The target is TsaE, a protein from Pseudomonadota that helps make the tRNA modification threonylcarbamoyladenosine. The site of interest centres on a loop rich in proline and small nonpolar residues, with charged side chains on the neighbouring helices and strands.

The target sequence is: MPIEHQTLADEAATLALGASLAARLTGGGCVYLEGDLGAGKTTLVRGILRAMGHEGAVKSPTYTIVEPYELGDVHIYHFDLYRLADPEELELIGVRDYFGSGDLCLLEWPERGAGVAPPPDLIITLAVDGHGRKATLDWVGD

We begin with this 67-residue minibinder: HKYTKAELKDIYWDIIVFEAKLNGIPFTPEEQRILARIYNKSVGEGLSPEEFLKKLKEFIEEIKKSR

This is the structural model for those sequences.
Amino acid sequence: MPIEHQTLADEAATLALGASLAARLTGGGCVYLEGDLGAGKTTLVRGILRAMGHEGAVKSPTYTIVEPYELGDVHIYHFDLYRLADPEELELIGVRDYFGSGDLCLLEWPERGAGVAPPPDLIITLAVDGHGRKATLDWVGD
Amino acid sequence: HKYTKAELKDIYWDIIVFEAKLNGIPFTPEEQRILARIYNKSVGEGLSPEEFLKKLKEFIEEIKKSR
């Protein structure tokens, strides 16, 4: 599957990209979110979660590592691996419990979990581009 | 005995974790991307755990040569 590219003029565009992805992710999977601080990773997660019916705040779980969302029959787990000292810490929190059939896992800073984190079905790379962002979507699971 | 795709994903993930620990390899972001493609192609082809392990070991050896 070819890599998709998208220019995101503002925060609303990032939220809209997240919303458009939600329908393609209802079957579950693992999404890696790459990009520097401020590139829009958490905003994209917010767009996904809102489109799936979440009505509350969405913040990166930097200290707690994982934040669960139970939206009807869909279980979604938002990870932030930024503070991981080493990938083995994922095993200690029981990462296997978050990767079931139909569950959706959204991993910020996935490189910090290399060798332990589940392989992705989709890799999204966000980068600052002037006042906006650029997104690259790589559907590696297709 | 045949494995479902979900079972293969889980078994391959276990194999990756074991082999990464055994070899002391932190994968770079590019290596994670390549591994993800190997993983998903292997699931689609229905490779046995032994066949997947062979592909993974070849990939790990390529990493060691390039570093």

The binder's first two helices lie against the target loop running from Ala114 to Asp121. All structures here, and all verdicts on whether binding improves, suffers or holds, are computed rather than measured. Each variant is made from the best design so far and compared with it.

## Variant 1: F27L

Phe27, in the loop between the binder's helices, rests against the target's Ala114 and Gly115. With leucine in its place, predicted affinity falls. Leu27 only grazes Ala114, and binder Val17 loses contact with target Val116, so the swap may loosen the fit beyond its own position. We keep phenylalanine.

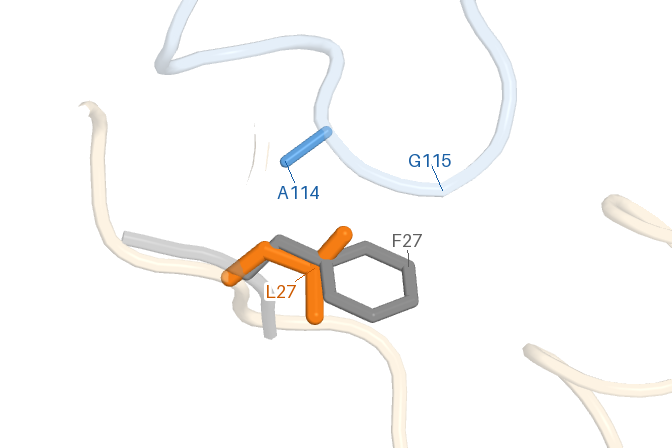
F27L beside target Ala114 and Gly115, with the old side chain in gray, the new one in orange and target residues in blue. Throughout, dashed lines are the polar contacts of just the one model drawn; some don't hold up in repeat predictions, and the text doesn't count them.

## Variant 2: R33K

On the binder's second helix, Arg33 forms salt bridges with target Glu34 and Asp138 and leans on Ile123. The swap to lysine is predicted to be harmful, and we drop it. Lys33 holds Glu34 and Ile123 but not Asp138. Nearby, binder Phe27 leaves target Ala114, and binder Gln32 loses its hydrogen bond to the target backbone. The cost could lie in those shifts rather than in the missing salt bridge.

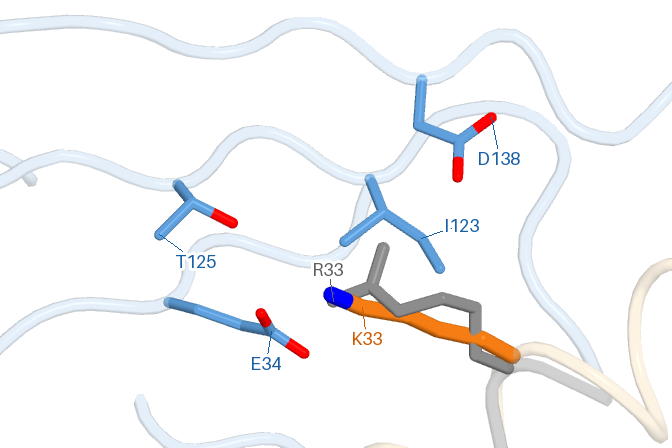
R33K with target Glu34, Ile123, Thr125 and Asp138.

## Variant 3: Q32K

The binder's Gln32 hydrogen-bonds to the backbone of target Pro110 and touches Ala114. Put lysine there and the modelled interaction gets much weaker. No reliable bound arrangement emerges, so we have no new contacts to inspect. Perhaps a neutral amide suits this spot better than a longer, charged side chain. Glutamine stays.

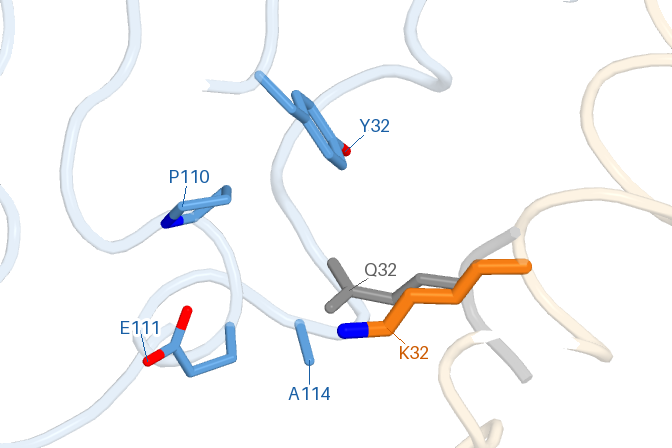
Q32K with the target's Tyr32, Pro110, Glu111 and Ala114.

## Variant 4: R33Q

We return to binder Arg33, the partner of target Glu34, Asp138 and Ile123, and try glutamine. This is expected to hurt badly. Gln33 still meets Ile123, but offers Glu34 only a hydrogen bond and misses Asp138, while binder Arg37 slips off target Val140. Glutamine may sit awkwardly here, although that does not establish a need for positive charge. We set it aside.

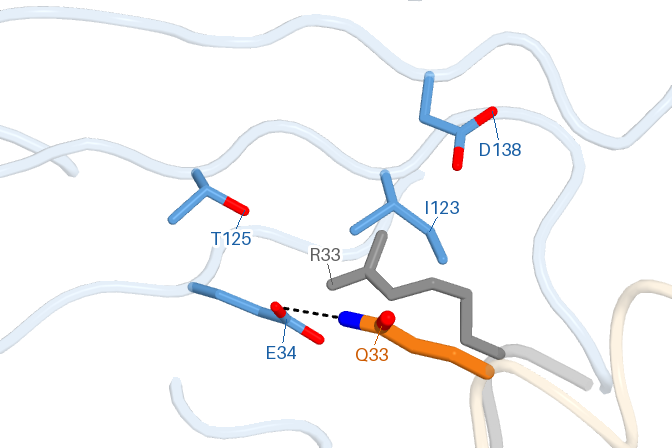
R33Q among target Glu34, Ile123, Thr125 and Asp138.

## Variant 5: N40H

Further along the second helix, binder Asn40 hydrogen-bonds to the backbone of target Pro120 and lies against Val140 and Gly141. With histidine, predicted affinity rises. His40 preserves all of this and also reaches target Asp121. The likely advantage is a compact ring that offers more surface while still donating the hydrogen bond. N40H is carried forward.

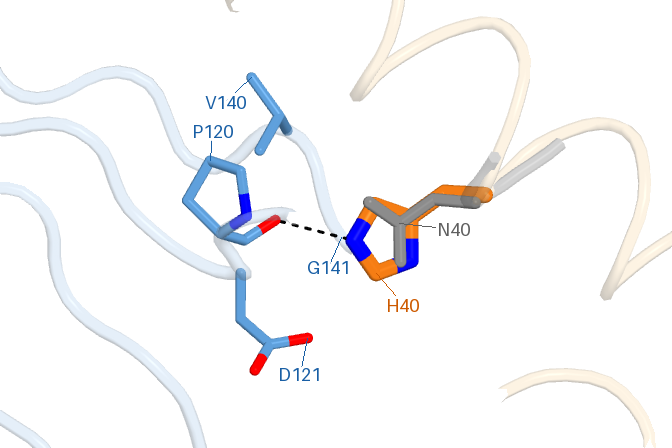
N40H with target Pro120, Asp121, Val140 and Gly141.

## Variant 6: H40Y

Now tyrosine replaces that histidine, which bonds to the target's Pro120 backbone and touches Asp121, Val140 and Gly141. The swap is predicted to be very harmful. Tyr40 contacts the same residues, but its hydrogen bond goes to Asp121, and binder Trp13 loses target Val95. Apparently the larger ring cannot make up for the backbone bond. Histidine remains.

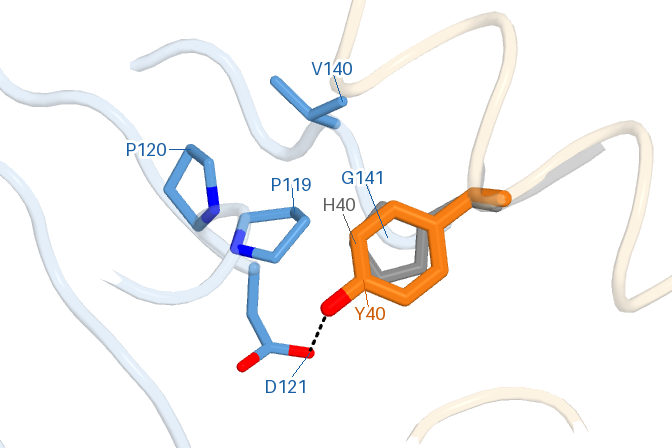
H40Y near target Pro119, Pro120, Asp121, Val140 and Gly141.

## Variant 7: D14E

Asp14, on the binder's first helix, makes a salt bridge with target Arg96. Lengthening it to glutamate is predicted to be harmless, but no improvement. Glu14 keeps the bridge and also rests along Arg96, while contacts with target Val95 and Val140 disappear elsewhere. These changes may cancel, and the swap is not retained.

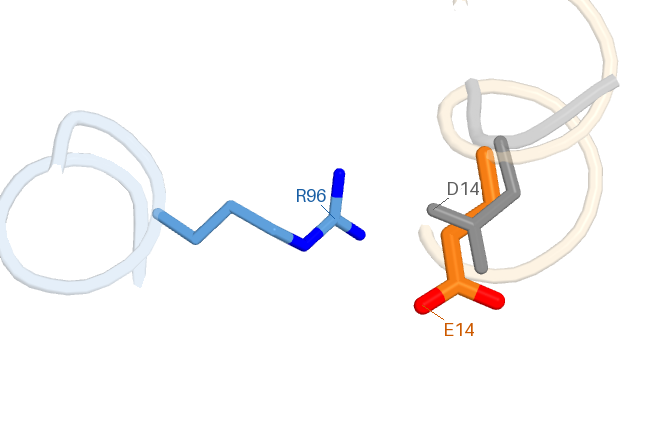
D14E beside target Arg96.

## Variant 8: I16M

The binder's Ile16 just brushes target Gly115 and Pro119. Methionine leaves predicted affinity about where it was. Met16 does settle against Pro119, but ordering a flexible side chain may cost as much as that contact returns. We stay with isoleucine.

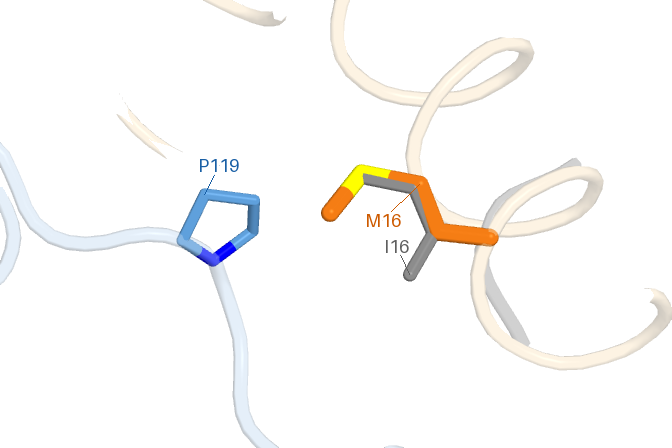
I16M beside target Pro119.

## Variant 9: H1Q/D10N/P26F

Three swaps come together here. Binder His1 and Pro26 have no lasting contact with the target, and Asp10 now only skims target Arg96. The modelled interaction is essentially unchanged. Gln1 stays unengaged, Asn10 still skims Arg96, and Phe26 finds target Pro87. There was probably little to lose at these positions in this design, though opposing effects could be hidden. None is kept.

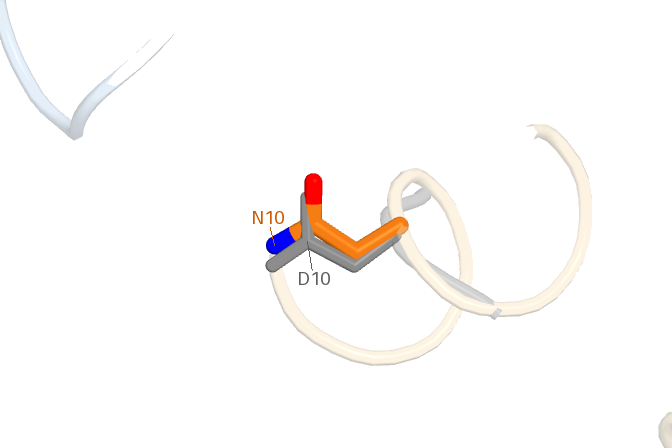
The D10N swap, with no target residue close enough to be drawn.

## Variant 10: V17R/F27K/Y39F

In the best design so far, binder Val17 touches target Val116, binder Phe27 touches Gly115, and binder Tyr39 touches Pro119. Together, the swaps are expected to help. Arg17 keeps Val116 and adds a salt bridge to target Glu91, Lys27 lightly brushes target Glu111 and Ala114, and Phe39 stays on Pro119. Binder Pro26 now meets Gly115, although binder Trp13 gives up target Ala117 and Pro119.

Arginine is a plausible contributor, with a hydrocarbon stem for the valine and a charged tip for the glutamate, but we cannot separate the three effects. All three swaps are carried forward.

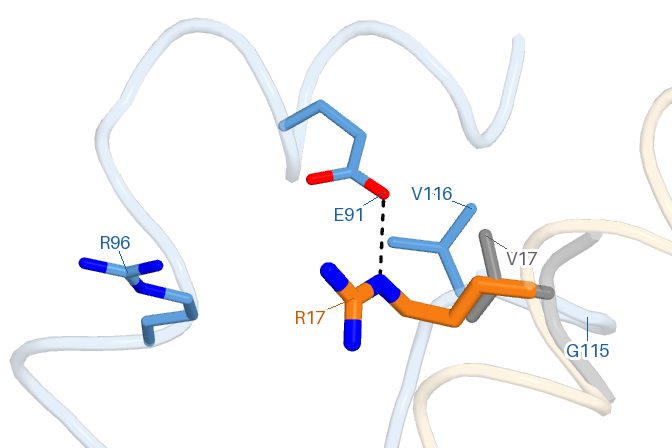
V17R with target Glu91, Arg96, Gly115 and Val116.

## Variant 11: W13D

The binder's Trp13 nestles among target Val95, Arg96, Phe99 and Pro118, and hydrogen-bonds to the Val116 backbone. When it becomes aspartate, the modelled interaction gets weaker. Asp13 makes only glancing contact with target Pro118 and Pro119. A small, charged group presumably replaces neither the indole's broad nonpolar face nor its hydrogen-bond donor. Tryptophan stays.

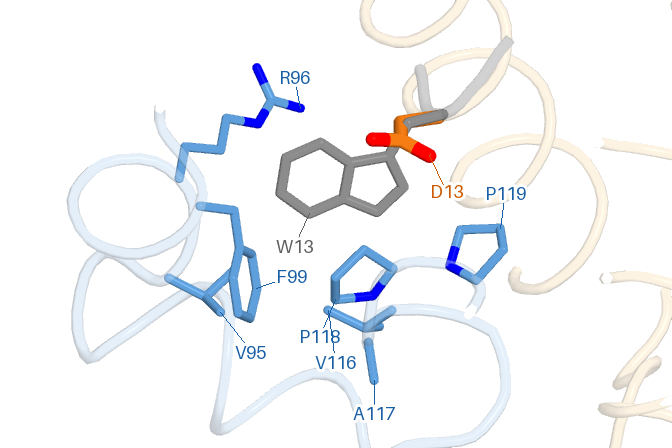
W13D amid target Val95, Arg96, Phe99 and Val116 through Pro119.

## Variant 12: P26F

This swap now comes alone, in a design where binder Pro26 sits against target Gly115. Predicted affinity falls sharply. Phe26 scarcely reaches target Ala114 and Gly115, and binder Pro29 and Gln32 lose target Glu111 and Ala114, respectively. The same swap was tolerated in variant 9, alongside others, when proline had no steady partner. Its cost therefore seems to depend on how the loop is seated. We keep proline.

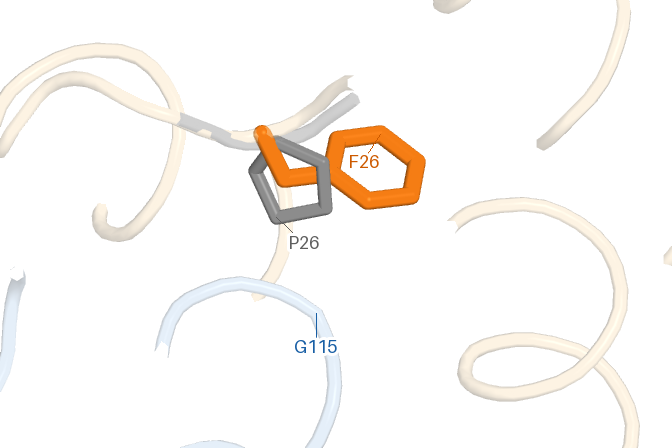
P26F beside target Gly115.

## Variant 13: H40R

Binder His40 currently bonds to the target's Pro120 backbone and contacts Val140 and Gly141. Arginine here is expected to hurt. Yet Arg40 hydrogen-bonds to the backbones of target Pro119 and Pro120 and forms a salt bridge with Asp121, while binder Ala36 loses Val140. The contacts do not readily explain the result, though confining such a long side chain may be costly. The swap is discarded.

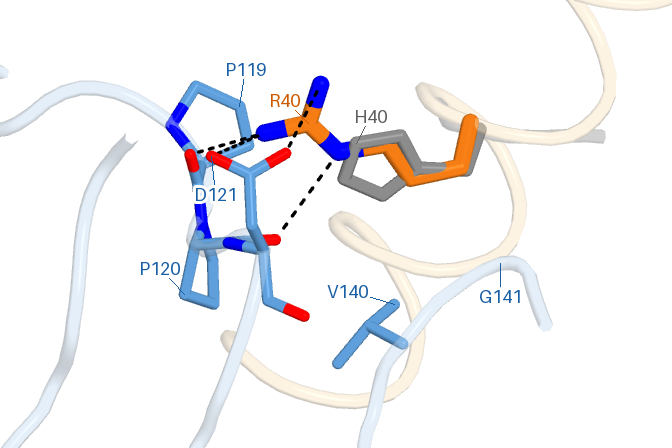
H40R with target Pro119, Pro120, Asp121, Val140 and Gly141.

## Variant 14: R33A

Binder Arg33 still pairs with target Glu34 and Asp138 and lies on Ile123. Cutting it back to alanine is predicted to be harmless. The salt bridges vanish, leaving only a faint touch on Ile123, so they appear to bring little net benefit in this design. The contacts do not settle why lysine and glutamine fared poorly, though those were tried in an earlier design. With no predicted gain, Arg33 stays.

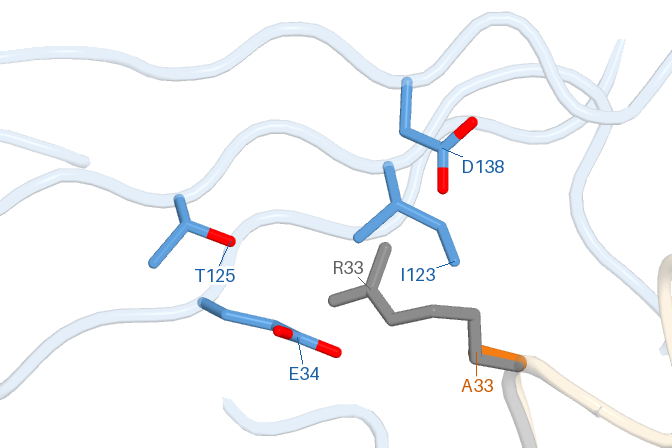
R33A facing target Glu34, Ile123, Thr125 and Asp138.

## Variant 15: R17Y/A20F/P29G

Binder Arg17 engages target Glu91 and Val116, binder Ala20 lies on Gly115, and binder Pro29 meets Glu111. With all three swapped, the modelled interaction gets far weaker. Tyr17 touches the same partners without a salt bridge, Phe20 hardly contacts Gly115, and Gly29 has no stable partner. Binder Gln32 also loses its bond to target Pro110. Lost charge, added bulk and a looser backbone could each contribute, and none of the swaps is kept.

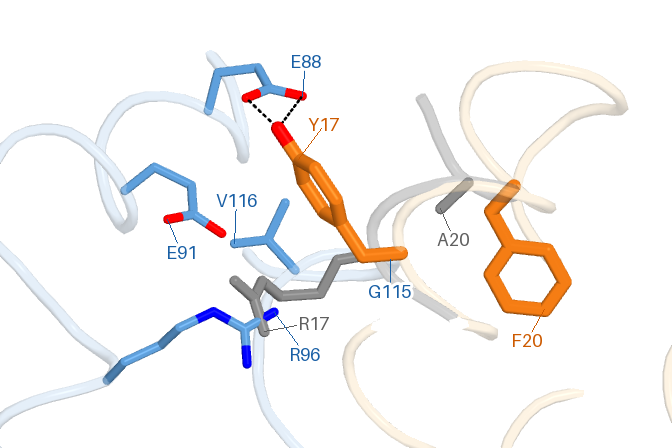
R17Y and A20F with target Glu88, Glu91, Arg96, Gly115 and Val116.

## Variant 16: A36V

The binder's Ala36 fits against target Pro120 and Val140. Valine is predicted to be strongly harmful. Val36 retains both neighbours, and some contacts appear elsewhere, but binder Pro29 leaves target Glu111, and binder Gln32 loses both the target's Tyr32 and the Pro110 hydrogen bond. The branched side chain probably acts as a wedge that displaces the start of the helix. Alanine remains.

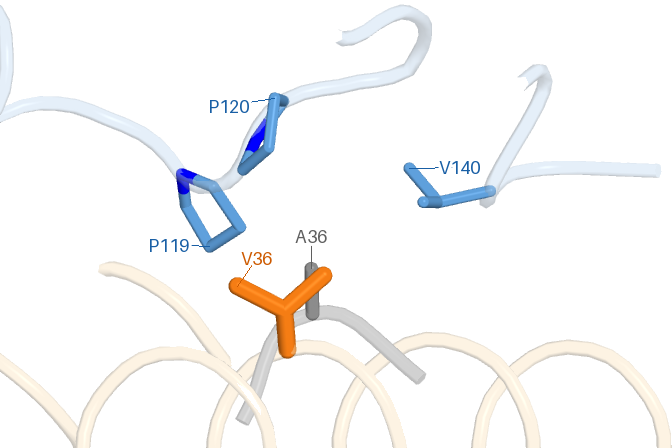
A36V against target Pro119, Pro120 and Val140.

## Variant 17: H40L

Leucine now replaces binder His40, with its bond to the target's Pro120 backbone and its contacts with Val140 and Gly141. Predicted affinity falls steeply. Leu40 keeps the latter contacts, but its side chain cannot hydrogen-bond, and binder Ala36 loses Val140. As with tyrosine, the missing backbone bond is the likely problem. We retain histidine.

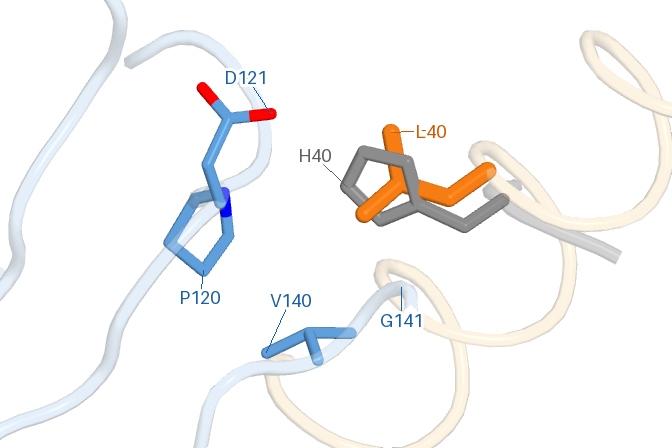
H40L with target Pro120, Asp121, Val140 and Gly141.

## Variant 18: K27E/R37K/F39Y

Binder Lys27 grazes target Glu111 and Ala114, binder Arg37 forms a salt bridge with Asp138, and binder Phe39 rests on Pro119. This combination is expected to hurt. Glu27 makes no consistent contact, Lys37 merely brushes target Asp138 and Val140, and Tyr39 keeps Pro119. Once more, binder Gln32 loses its bond to target Pro110. Repulsion between Glu27 and Glu111, or the lost salt bridge, could be responsible, but no single swap can be blamed. All are dropped.

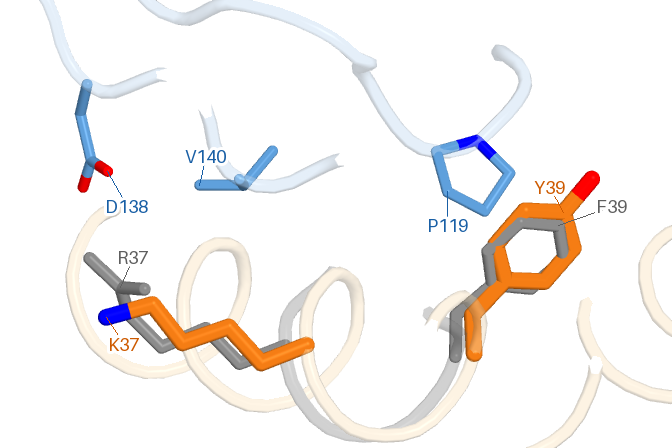
R37K and F39Y with target Pro119, Asp138 and Val140.

## What this target wants

The best design overall is variant 10, which carries V17R/F27K/Y39F/N40H and is predicted to bind far better than the starting design, with a confidently modelled interface.

Its sequence is: HKYTKAELKDIYWDIIRFEAKLNGIPKTPEEQRILARIFHKSVGEGLSPEEFLKKLKEFIEEIKKSR

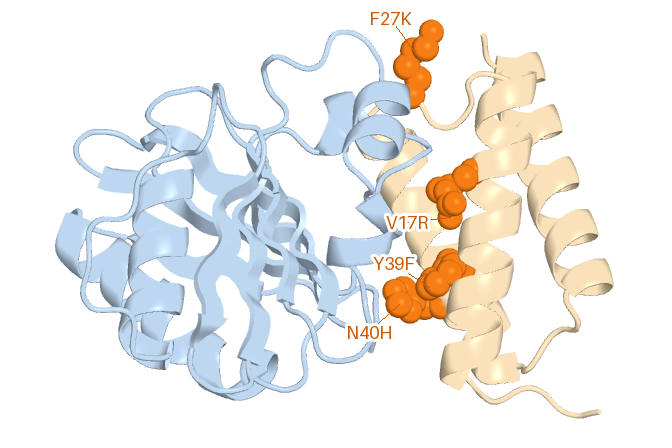
The whole final complex, with the target in pale blue, the binder in pale orange and the side chains that differ from the start as orange spheres.

On the binder's first helix, the predictions favor tryptophan at 13, covering the target patch around Val95, Phe99 and Pro118 and bonding to the Val116 backbone. They also support arginine at 17 near target Glu91, a small residue at 20 and, on the second helix, proline at 29, arginine at 37 and an aromatic ring at 39, though these positions were changed only in combination. In the connecting loop, proline is preferred at 26 once it rests on target Gly115.

The clearest predicted preferences on the second helix are glutamine at 32, bonding to the target's Pro110 backbone, alanine at 36, where there seems to be little room, and histidine at 40, bonding to the Pro120 backbone. Position 33 accepts arginine or, in the final design, alanine, while lysine and glutamine were disfavored where tried.

The predictions thus argue against adding bulk at 36, putting a small acid at 13, or disturbing the hydrogen bonds to the target's backbone. They favor a close fit to the target's proline-rich loop more consistently than they favor extra salt bridges.